The target was cytochrome c from Myxococcota.

Target sequence: MKIWSVLVAFALAGCTGASSTGITEKPCPTDSTLTYASFGQSFIQDNCLECHAHERPILSTQAQVKANASSILEEAVYTDAMPEKGSMSLAEREMLGEWLSCGAP

Starting nanobody, numbered sequentially rather than by an antibody scheme: EVQLVESGGGLVQAGGSLRLSCAASGRTESIAFMGWFRQAPGKERTFVARIFTDSGKTYYADSVKGRFTISRDNAKNTVYLQMNSLKPEDTAIYYCAAELRRRERNFQLYWGQGTQVTVSS

In silico complex, binder last:
Amino acid sequence: MKIWSVLVAFALAGCTGASSTGITEKPCPTDSTLTYASFGQSFIQDNCLECHAHERPILSTQAQVKANASSILEEAVYTDAMPEKGSMSLAEREMLGEWLSCGAP
Amino acid sequence: EVQLVESGGGLVQAGGSLRLSCAASGRTESIAFMGWFRQAPGKERTFVARIFTDSGKTYYADSVKGRFTISRDNAKNTVYLQMNSLKPEDTAIYYCAAELRRRERNFQLYWGQGTQVTVSS
């Protein structure tokens, strides 16, 4: 009889289309000017809320963004897993990363 | 470092239009985005619009979406704000801003001197 270790290989049929962006974690700069009002609200609205007003994690408010900052960093800053539709440039991902590293103020 | 010079402000009646310009000079190759902020009397400076230089993608404050359009002429390092359907609450000093990438941190924000826009009813 033949057996198989296919259990290992199943890991990855189409497991991910995400790639690293090359952006790494950096501390909040002391003179950062990015706030929800000046940056985050319009950025999240235009890049995220087509889906994340209705799908988890919900990102419709500043508090919801703060609560999910680690997931946003992983999926939209350190990798390009999000957004699934449309695109974000490297500079856009870097600015999102800075704002989130500062606590999404 | 960069210098930003705004122009095009003035007095206009409600419902009218103005086009603001902002020319950047100096070390412009590091600019990540350019944009506009405004400050009404007694209020804090607030975001209006920005355009990213690498993608051309634009962002707007909710209060101006559909009425204002930001655009950029890459050859001249100049950004424009076309303001249509102006309302008295758009009255403010409008500041051009540029965000530059820097070696020791991701970004540094620079401002122009501002140009007054007054919308009369």
């Amino acid at each position: 009889m033949k057996i198989w270790s296919v259990l290992v290989a199943f890991a990855l049929a189409g497991c991910t289309g995400a790639s690293s962006t090359g952006i790494t974690e950096k501390p909040c700069p002391t003179d950062s000017t990015l706030t929800y009002a000046s940056f985050g609200q319009s950025f999240i609205q235009d890049n995220c809320l087509e889906c994340h007003a209705h799908e988890r994690p919900i990102l419709s408010t500043q508090a919801q963004v703060k609560a999910n900052a680690s997931s946003i960093l992983e999926e939209a800053v350190y990798t390009d897993a999000m957004p699934e539709k449309g695109s974000m440039s490297l500079a856009e991902r870097e600015m999102l990363g800075e704002w989130l590293s500062c606590g999404a103020p | 470092e960069v210098q930003l010079v705004e122009s095009g402000g003035g007095l206009v009646q409600a419902g009218g239009s103005l086009r603001l310009s902002c020319a950047a000079s100096g070390r412009t190759e590091s600019i990540a985005f350019m944009g506009w902020f405004r400050q009404a009397p007694g209020k804090e400076r607030t975001f209006v619009a920005r355009i990213f230089t690498d993608s051309g993608k634009t962002y707007y404050a909710d209060s101006v979406k559909g009425r204002f359009t930001i655009s950029r002429d890459n050859a001249k390092n100049t950004v424009y704000l076309q303001m249509n359907s102006l309302k008295p609450e758009d009255t403010a000093i409008y500041y051009c801003a540029a965000e530059l990438r820097r070696r020791e941190r991701n970004f540094q924000l620079y401002w122009g001197q501002g140009t007054q826009v007054t919308v009369s009813s």

All structures and binding effects described here were computed, and none was measured.

The first design combined R50K and S55P in CDR2. Binder Arg50 had hydrogen-bonded to the backbone of target Ser38 and leaned on Phe39, while binder Ser55 only grazed target Ser89 and Glu92. The variant's predicted engagement with the target faded sharply. No reliable pose emerged, so the contacts offered no explanation, though a proline could have distorted the CDR2 turn.

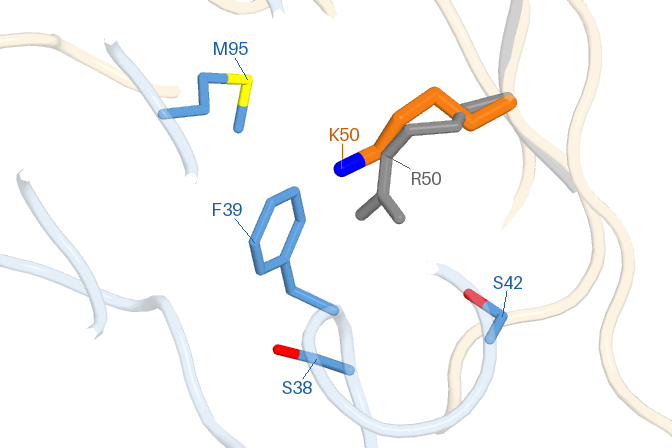
R50K overlaid on the earlier pose, with the old side chain gray, the new one orange, and target Ser38, Phe39, Ser42 and Met95 blue. Here and below, any dashes link polar atoms that lie close in one sampled model; the description keeps to bonds found in a majority of the models.

Next came F52H in CDR2, with R101K and R105K in CDR3. Phe52 had covered target Ala91, Glu92 and Met95, Arg101 had formed a salt bridge with target Glu94, and Arg105 had no steady partner. Carrying these mutations, the binder was predicted to bind far worse than the baseline. It could not be placed confidently. Histidine may have been too polar for that patch of helix, or lysine a poorer partner for the glutamate.

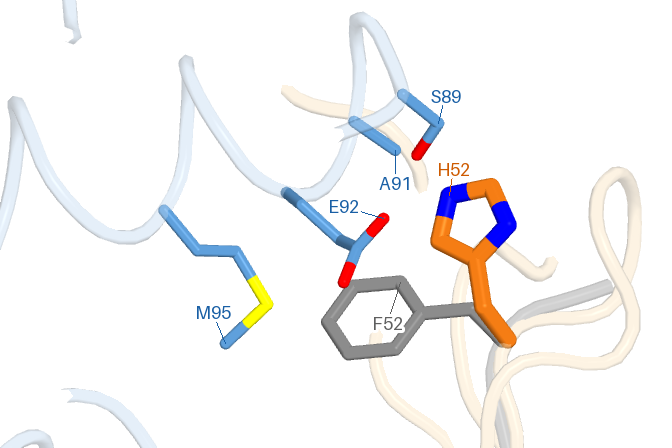
F52H overlaid on the earlier pose, beside target Ser89, Ala91, Glu92 and Met95.

The third design paired F33V in CDR1 with N106S in CDR3. Phe33 had rested on target Met95, and Asn106 made no lasting contact. With both in place, the binder was expected to bind far better, and it became the baseline. Val33 still met target Met95, and Ser106 settled against target Pro29. Target Glu98 gained a hydrogen bond from the backbone of binder Phe107 and was no longer close to the like charge of binder Glu99. Either smaller side chain may have let CDR3 seat more comfortably.

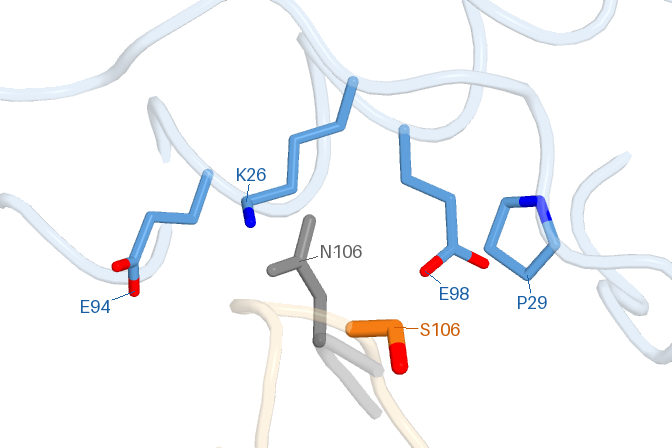
N106S among target Lys26, Pro29, Glu94 and Glu98.

Onto that baseline went Y59G in CDR2, with R101Y and Q108E in CDR3. Tyr59 had lain against target Ser42, Phe43, Asp46 and Glu92, hydrogen-bonding to Asn47 and Glu92. Arg101 had paired with target Glu94, and Gln108 had brushed target Asp31. For this variant, modelled binding deteriorated greatly. Gly59 barely reached target Asp46, Tyr101 offered Glu94 a hydrogen bond in place of the salt bridge, and Glu108 had no steady contact. The loss could have come from the missing ring, from making CDR3 more negative against an acidic surface, or from both.

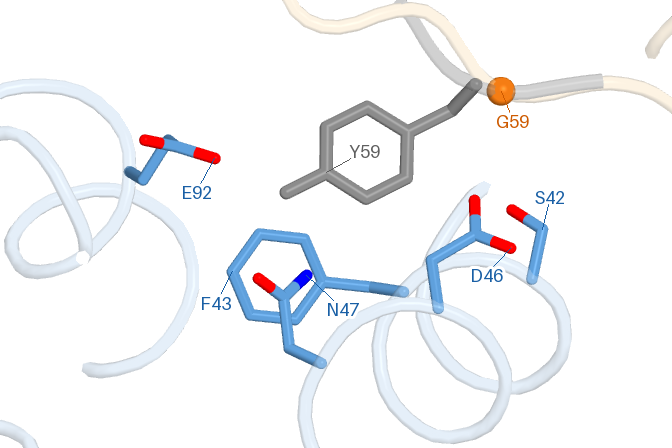
Y59G beside target Ser42, Phe43, Asp46, Asn47 and Glu92.

The fifth design made Y59K, R101V and R105H, replacing the same tyrosine, the partner of target Glu94, and an arginine that now lay against target Lys26. Computed engagement fell far below the baseline. There was no trustworthy pose to inspect, but valine could not have kept the salt bridge, which was one plausible cost.

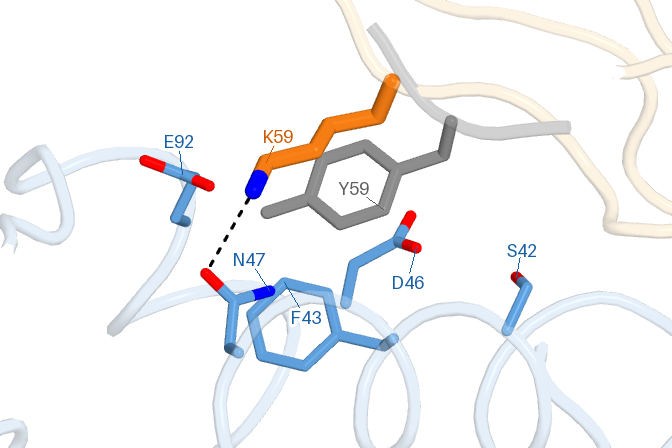
Y59K with target Ser42, Phe43, Asp46, Asn47 and Glu92.

S55A and Y59W followed, changing a serine at the fringe of target Ser89 and Glu92 and the tyrosine bonded to target Asn47 and Glu92. Carrying this pair, the binder was predicted to bind much worse than the baseline. Its placement was uncertain. Since alanine was a modest change, the likelier cause was tryptophan, which is bulkier than tyrosine and lacks its hydroxyl.

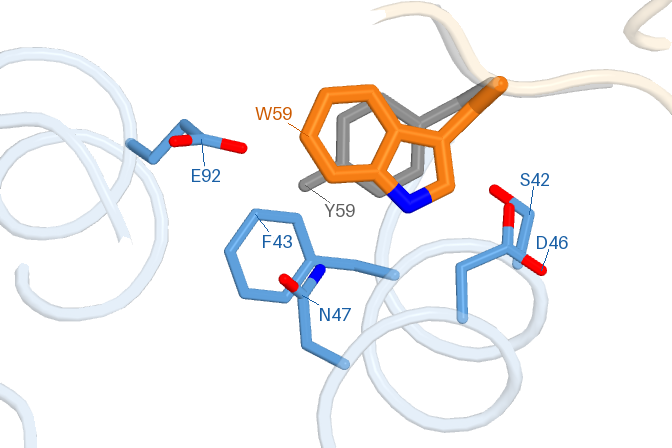
Y59W near target Ser42, Phe43, Asp46, Asn47 and Glu92.

The seventh design joined T58S in CDR2 to Q108L and L109A in CDR3. Thr58 and Gln108 had skimmed target Asp46 and Asp31, respectively, and Leu109 had sat on target Thr33. With these in place, the binder was expected to bind about the same, and the baseline was kept. Ser58 and Leu108 retained their glancing contacts, Ala109 hardly reached target Thr33, and binder Phe52 picked up target Phe43. The mutated positions seemed to lie on a tolerant rim.

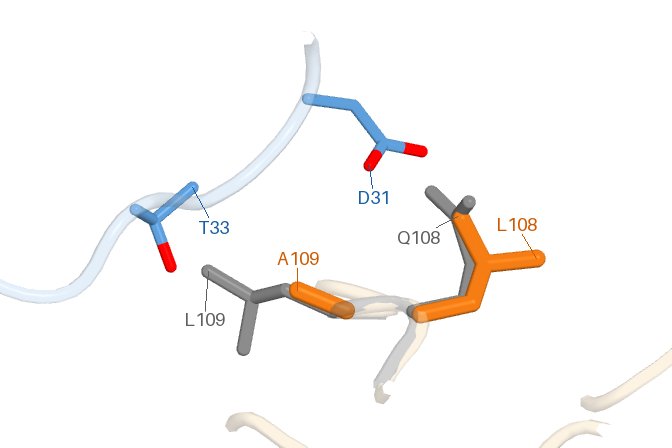
L109A and Q108L opposite target Asp31 and Thr33.

Y59S was then combined with F107I in CDR3. Tyr59 had spanned target Phe43 and Glu92, while Phe107 had pressed on target Glu94 and Met95 and bonded through its backbone to Glu98. For this variant, predicted binding deteriorated severely. No dependable pose was found. Removing two aromatic rings probably cost buried surface, though their shares could not be separated.

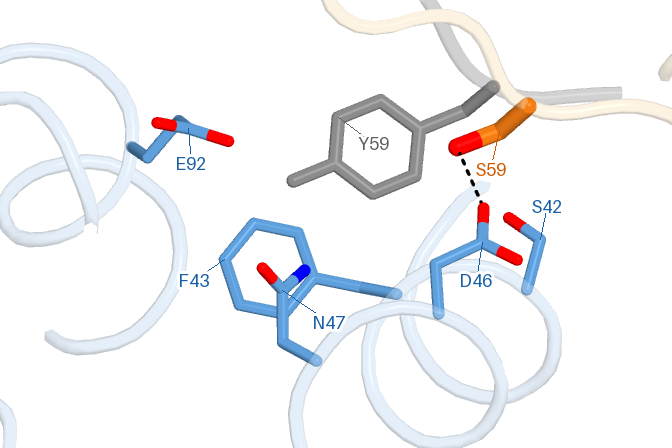
Y59S with target Ser42, Phe43, Asp46, Asn47 and Glu92.

The ninth design carried K57P in CDR2 and R101Q. Lys57 had formed a salt bridge with target Glu92 and hydrogen bonds to Asn47 and the Ser87 backbone, while Arg101 had paired with target Glu94. The variant's modelled engagement weakened greatly. Pro57 merely rested on target Glu92, Gln101 hydrogen-bonded to target Glu94, and binder Asp54 lost its bonds to target Ser89 and Ala91. Two salt bridges were gone, and proline had probably disturbed the neighbouring turn as well.

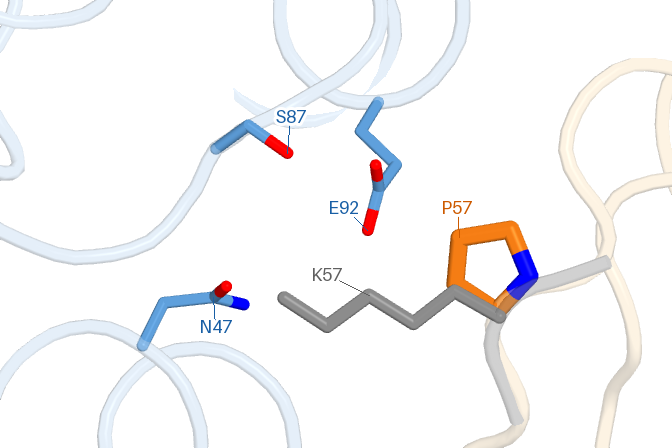
K57P beside target Asn47, Ser87 and Glu92.

Within CDR3, the next design made E99Y, R105L and the reversion S106N. The outgoing residues had touched target Met95, Lys26 and Pro29, respectively. Carrying these mutations, the binder was predicted to bind better than the baseline, and replaced it. Tyr99 reached target Leu34 as well as Met95, Leu105 lay against target Ile23, Lys26 and Glu94, and Asn106 stayed on target Pro29. Binder Glu104 also gained a salt bridge with target Lys26. An aromatic ring plausibly suited the leucine and methionine better than a carboxylate had, although that mutation was not tested alone.

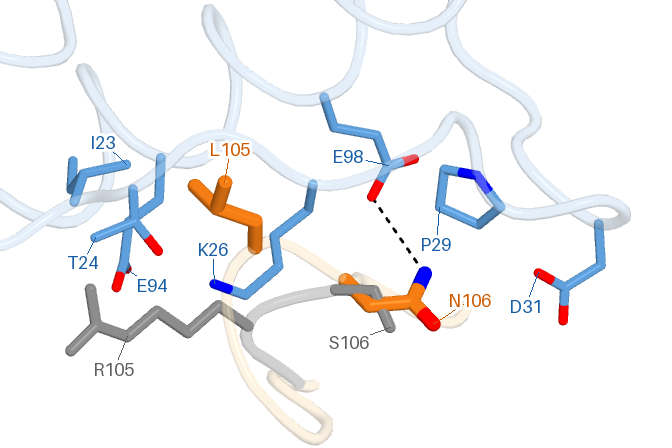
R105L and S106N near target Ile23, Lys26, Pro29 and Glu94.

The eleventh design introduced R50Q and L109F, where Arg50 had held target Ser38 and Phe39, and Leu109 had met target Thr33. With both in place, expected binding was essentially unchanged, and the baseline stood. Gln50 lost the hydrogen bond and only grazed target Phe39, Phe109 kept target Thr33, and binder Tyr59 gained contact with target Ser42. Either the arginine's bond was worth little or the other changes compensated.

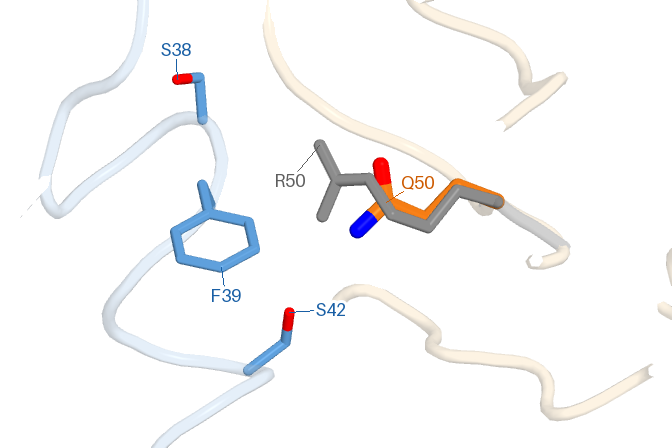
R50Q facing target Ser38, Phe39 and Ser42.

V33I was then tried with Y59W. Val33 had touched target Met95, and Tyr59 had lain on target Phe43, Asp46 and Glu92 while bonding to Asn47 and Glu92. For this variant, computed binding dropped steeply. As with the earlier tryptophan design, no convincing pose emerged. The repetition suggested that an indole fitted poorly, though isoleucine may also have crowded the target methionine.

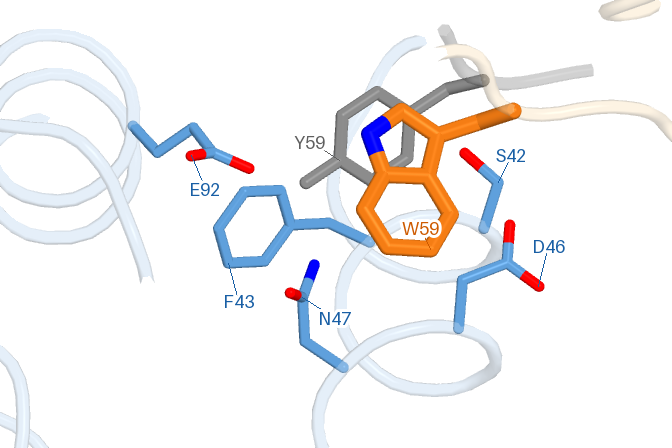
Y59W among target Ser42, Phe43, Asp46, Asn47 and Glu92.

The thirteenth design combined R50L with R102E and E104L in CDR3. Arg50 had contacted target Ser38 and Phe39, while Arg102 and Glu104 had formed salt bridges with target Asp31 and Lys26, respectively. Predicted engagement faded sharply. Leu50 and Leu104 only skimmed target Phe39 and Lys26, and Glu102 found no steady partner. Losing both ion pairs, and putting an acid near the target aspartate, seemed the likeliest explanation.

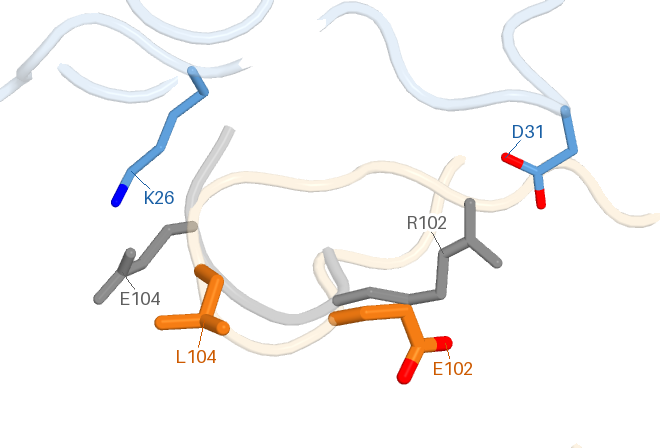
E104L and R102E with target Lys26 and Asp31.

Next were D54G in CDR2, R102Y and N106R. Asp54 had hydrogen-bonded to target Ser89 and the Ala91 backbone, Arg102 had paired with target Asp31, and Asn106 had rested on target Pro29. Carrying these, the binder was predicted to bind worse than the baseline. Neither Gly54 nor Tyr102 held a contact, whereas Arg106 bonded to the backbone of target Lys26 and Pro27 and lay along Lys26 and Pro29. Those additions apparently did not repay the lost polar interactions.

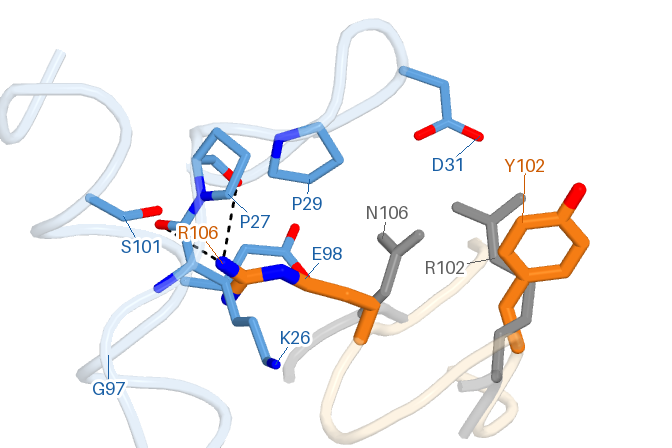
N106R and R102Y near target Lys26, Pro27, Pro29 and Asp31.

The fifteenth design paired K57R with Y99V. Lys57 had engaged target Asn47 and Glu92, and Tyr99 had covered target Leu34 and Met95. With these in place, the binder was expected to bind far worse. Arg57 kept the lysine's partners and added bonds to the backbone of target Asp46 and Ser87, but Val99 made no steady contact. Binder Val33 also left target Met95, binder Glu104 lost its salt bridge, and binder Phe107 its backbone bond. This pointed toward the smaller residue at 99 unsettling CDR3, without clearing the arginine.

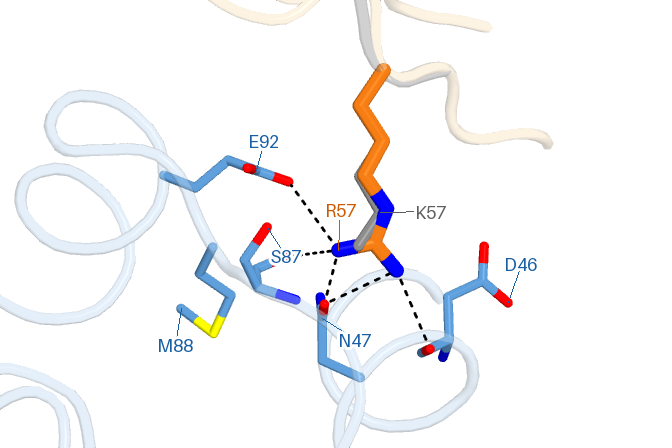
K57R beside target Asp46, Asn47, Ser87, Met88 and Glu92.

L105G and N106S then altered adjacent CDR3 residues. Leu105 had contacted target Ile23, Lys26 and Glu94, and Asn106 had touched target Pro29. For this variant, predicted binding improved, making it the baseline. Both new residues touched the target only lightly. However, binder Arg101 now pressed against target Glu94, and binder Glu104 traded its salt bridge with target Lys26 for a backbone hydrogen bond. The mutated residues' own contacts did not explain the gain; perhaps a less bulky, more flexible loop seated its neighbours better.

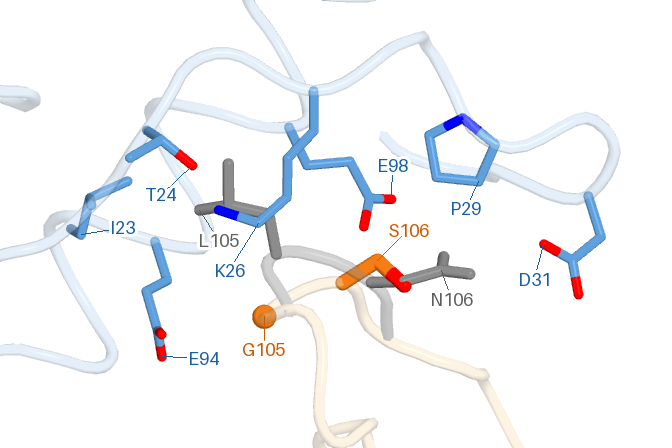
L105G and N106S among target Ile23, Lys26, Pro29, Glu94 and Glu98.

The seventeenth design made R50N and R102I, replacing the arginine on target Ser38 and Phe39 and the one paired with target Asp31. The variant's computed engagement declined. Neither new residue kept a steady contact. Because an earlier design had tolerated glutamine at binder position 50, the lost salt bridge was the stronger suspect.

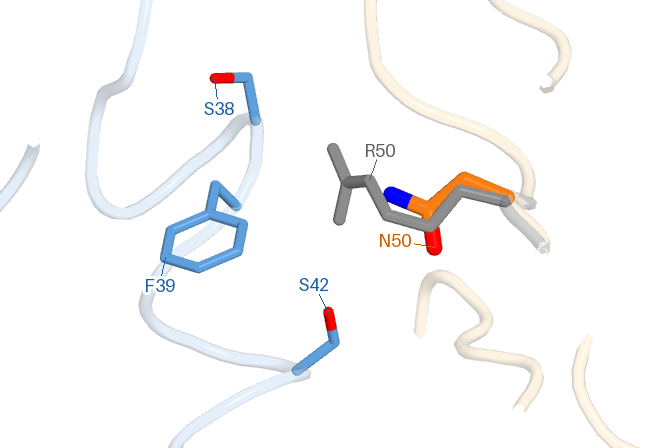
R50N opposite target Ser38, Phe39 and Ser42.

Y59G was then paired with S106T. Tyr59 had still contacted target Phe43, Asp46, Asn47 and Glu92, while Ser106 had grazed target Pro29 and Glu98. Carrying both, the binder was predicted to bind much like the baseline, which was retained. Gly59 barely met target Asp46, but Thr106 settled on target Pro29, binder Phe52 reached target Phe43, and binder Arg50 moved its hydrogen bond to target Ser42. These adjustments may have covered for the ring. The earlier Y59G design therefore perhaps owed its decline to its other mutations or its different baseline.

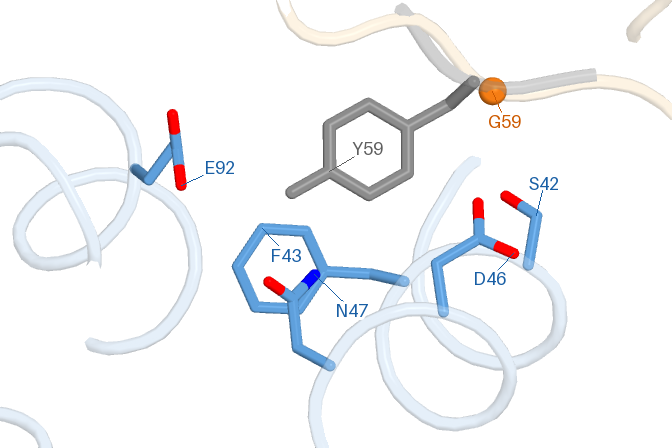
Y59G with target Ser42, Phe43, Asp46, Asn47 and Glu92.

The best design overall was the sixteenth, which differed from the start by F33V, E99Y, R105G and N106S. It had a confidently modelled interface and was predicted to bind far better than the starting nanobody.

Final sequence: EVQLVESGGGLVQAGGSLRLSCAASGRTESIAVMGWFRQAPGKERTFVARIFTDSGKTYYADSVKGRFTISRDNAKNTVYLQMNSLKPEDTAIYYCAAYLRRREGSFQLYWGQGTQVTVSS

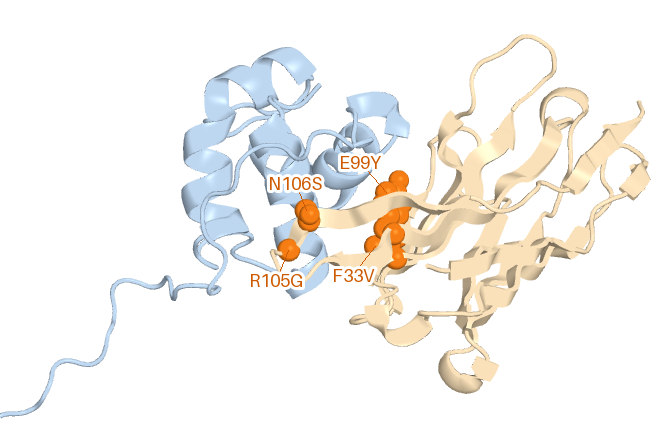
The whole final complex, with the target pale blue, the binder pale orange and the side chains that differ from the start as orange spheres.

Taken together, the predictions favored hydrophobic cover around target Met95, supplied by a compact binder Val33 and aromatic Phe52, Tyr99 and Phe107. Around that core they favored positive side chains facing the target's acids: binder Lys57 against Glu92, Arg101 against Glu94 and Arg102 against Asp31. Binder Asp54 added hydrogen bonds to target Ser89 and Ala91, while the unchanged framework set Phe37 and Phe47 on target Ser38 and Lys65 against target Asp46. Small residues at binder positions 105 and 106 did best together, and positions 58, 108 and 109 appeared tolerant. Binder Arg50 and Tyr59 were retained, yet each was replaced once without a clear predicted cost, so a well-connected residue was not necessarily indispensable.

The predictions disfavored designs with proline in CDR2, tryptophan at 59, valine at 99, or no positive charge at 57, 101 or 102. Because every design changed several residues at once, each of these preferences remained an inference from combinations.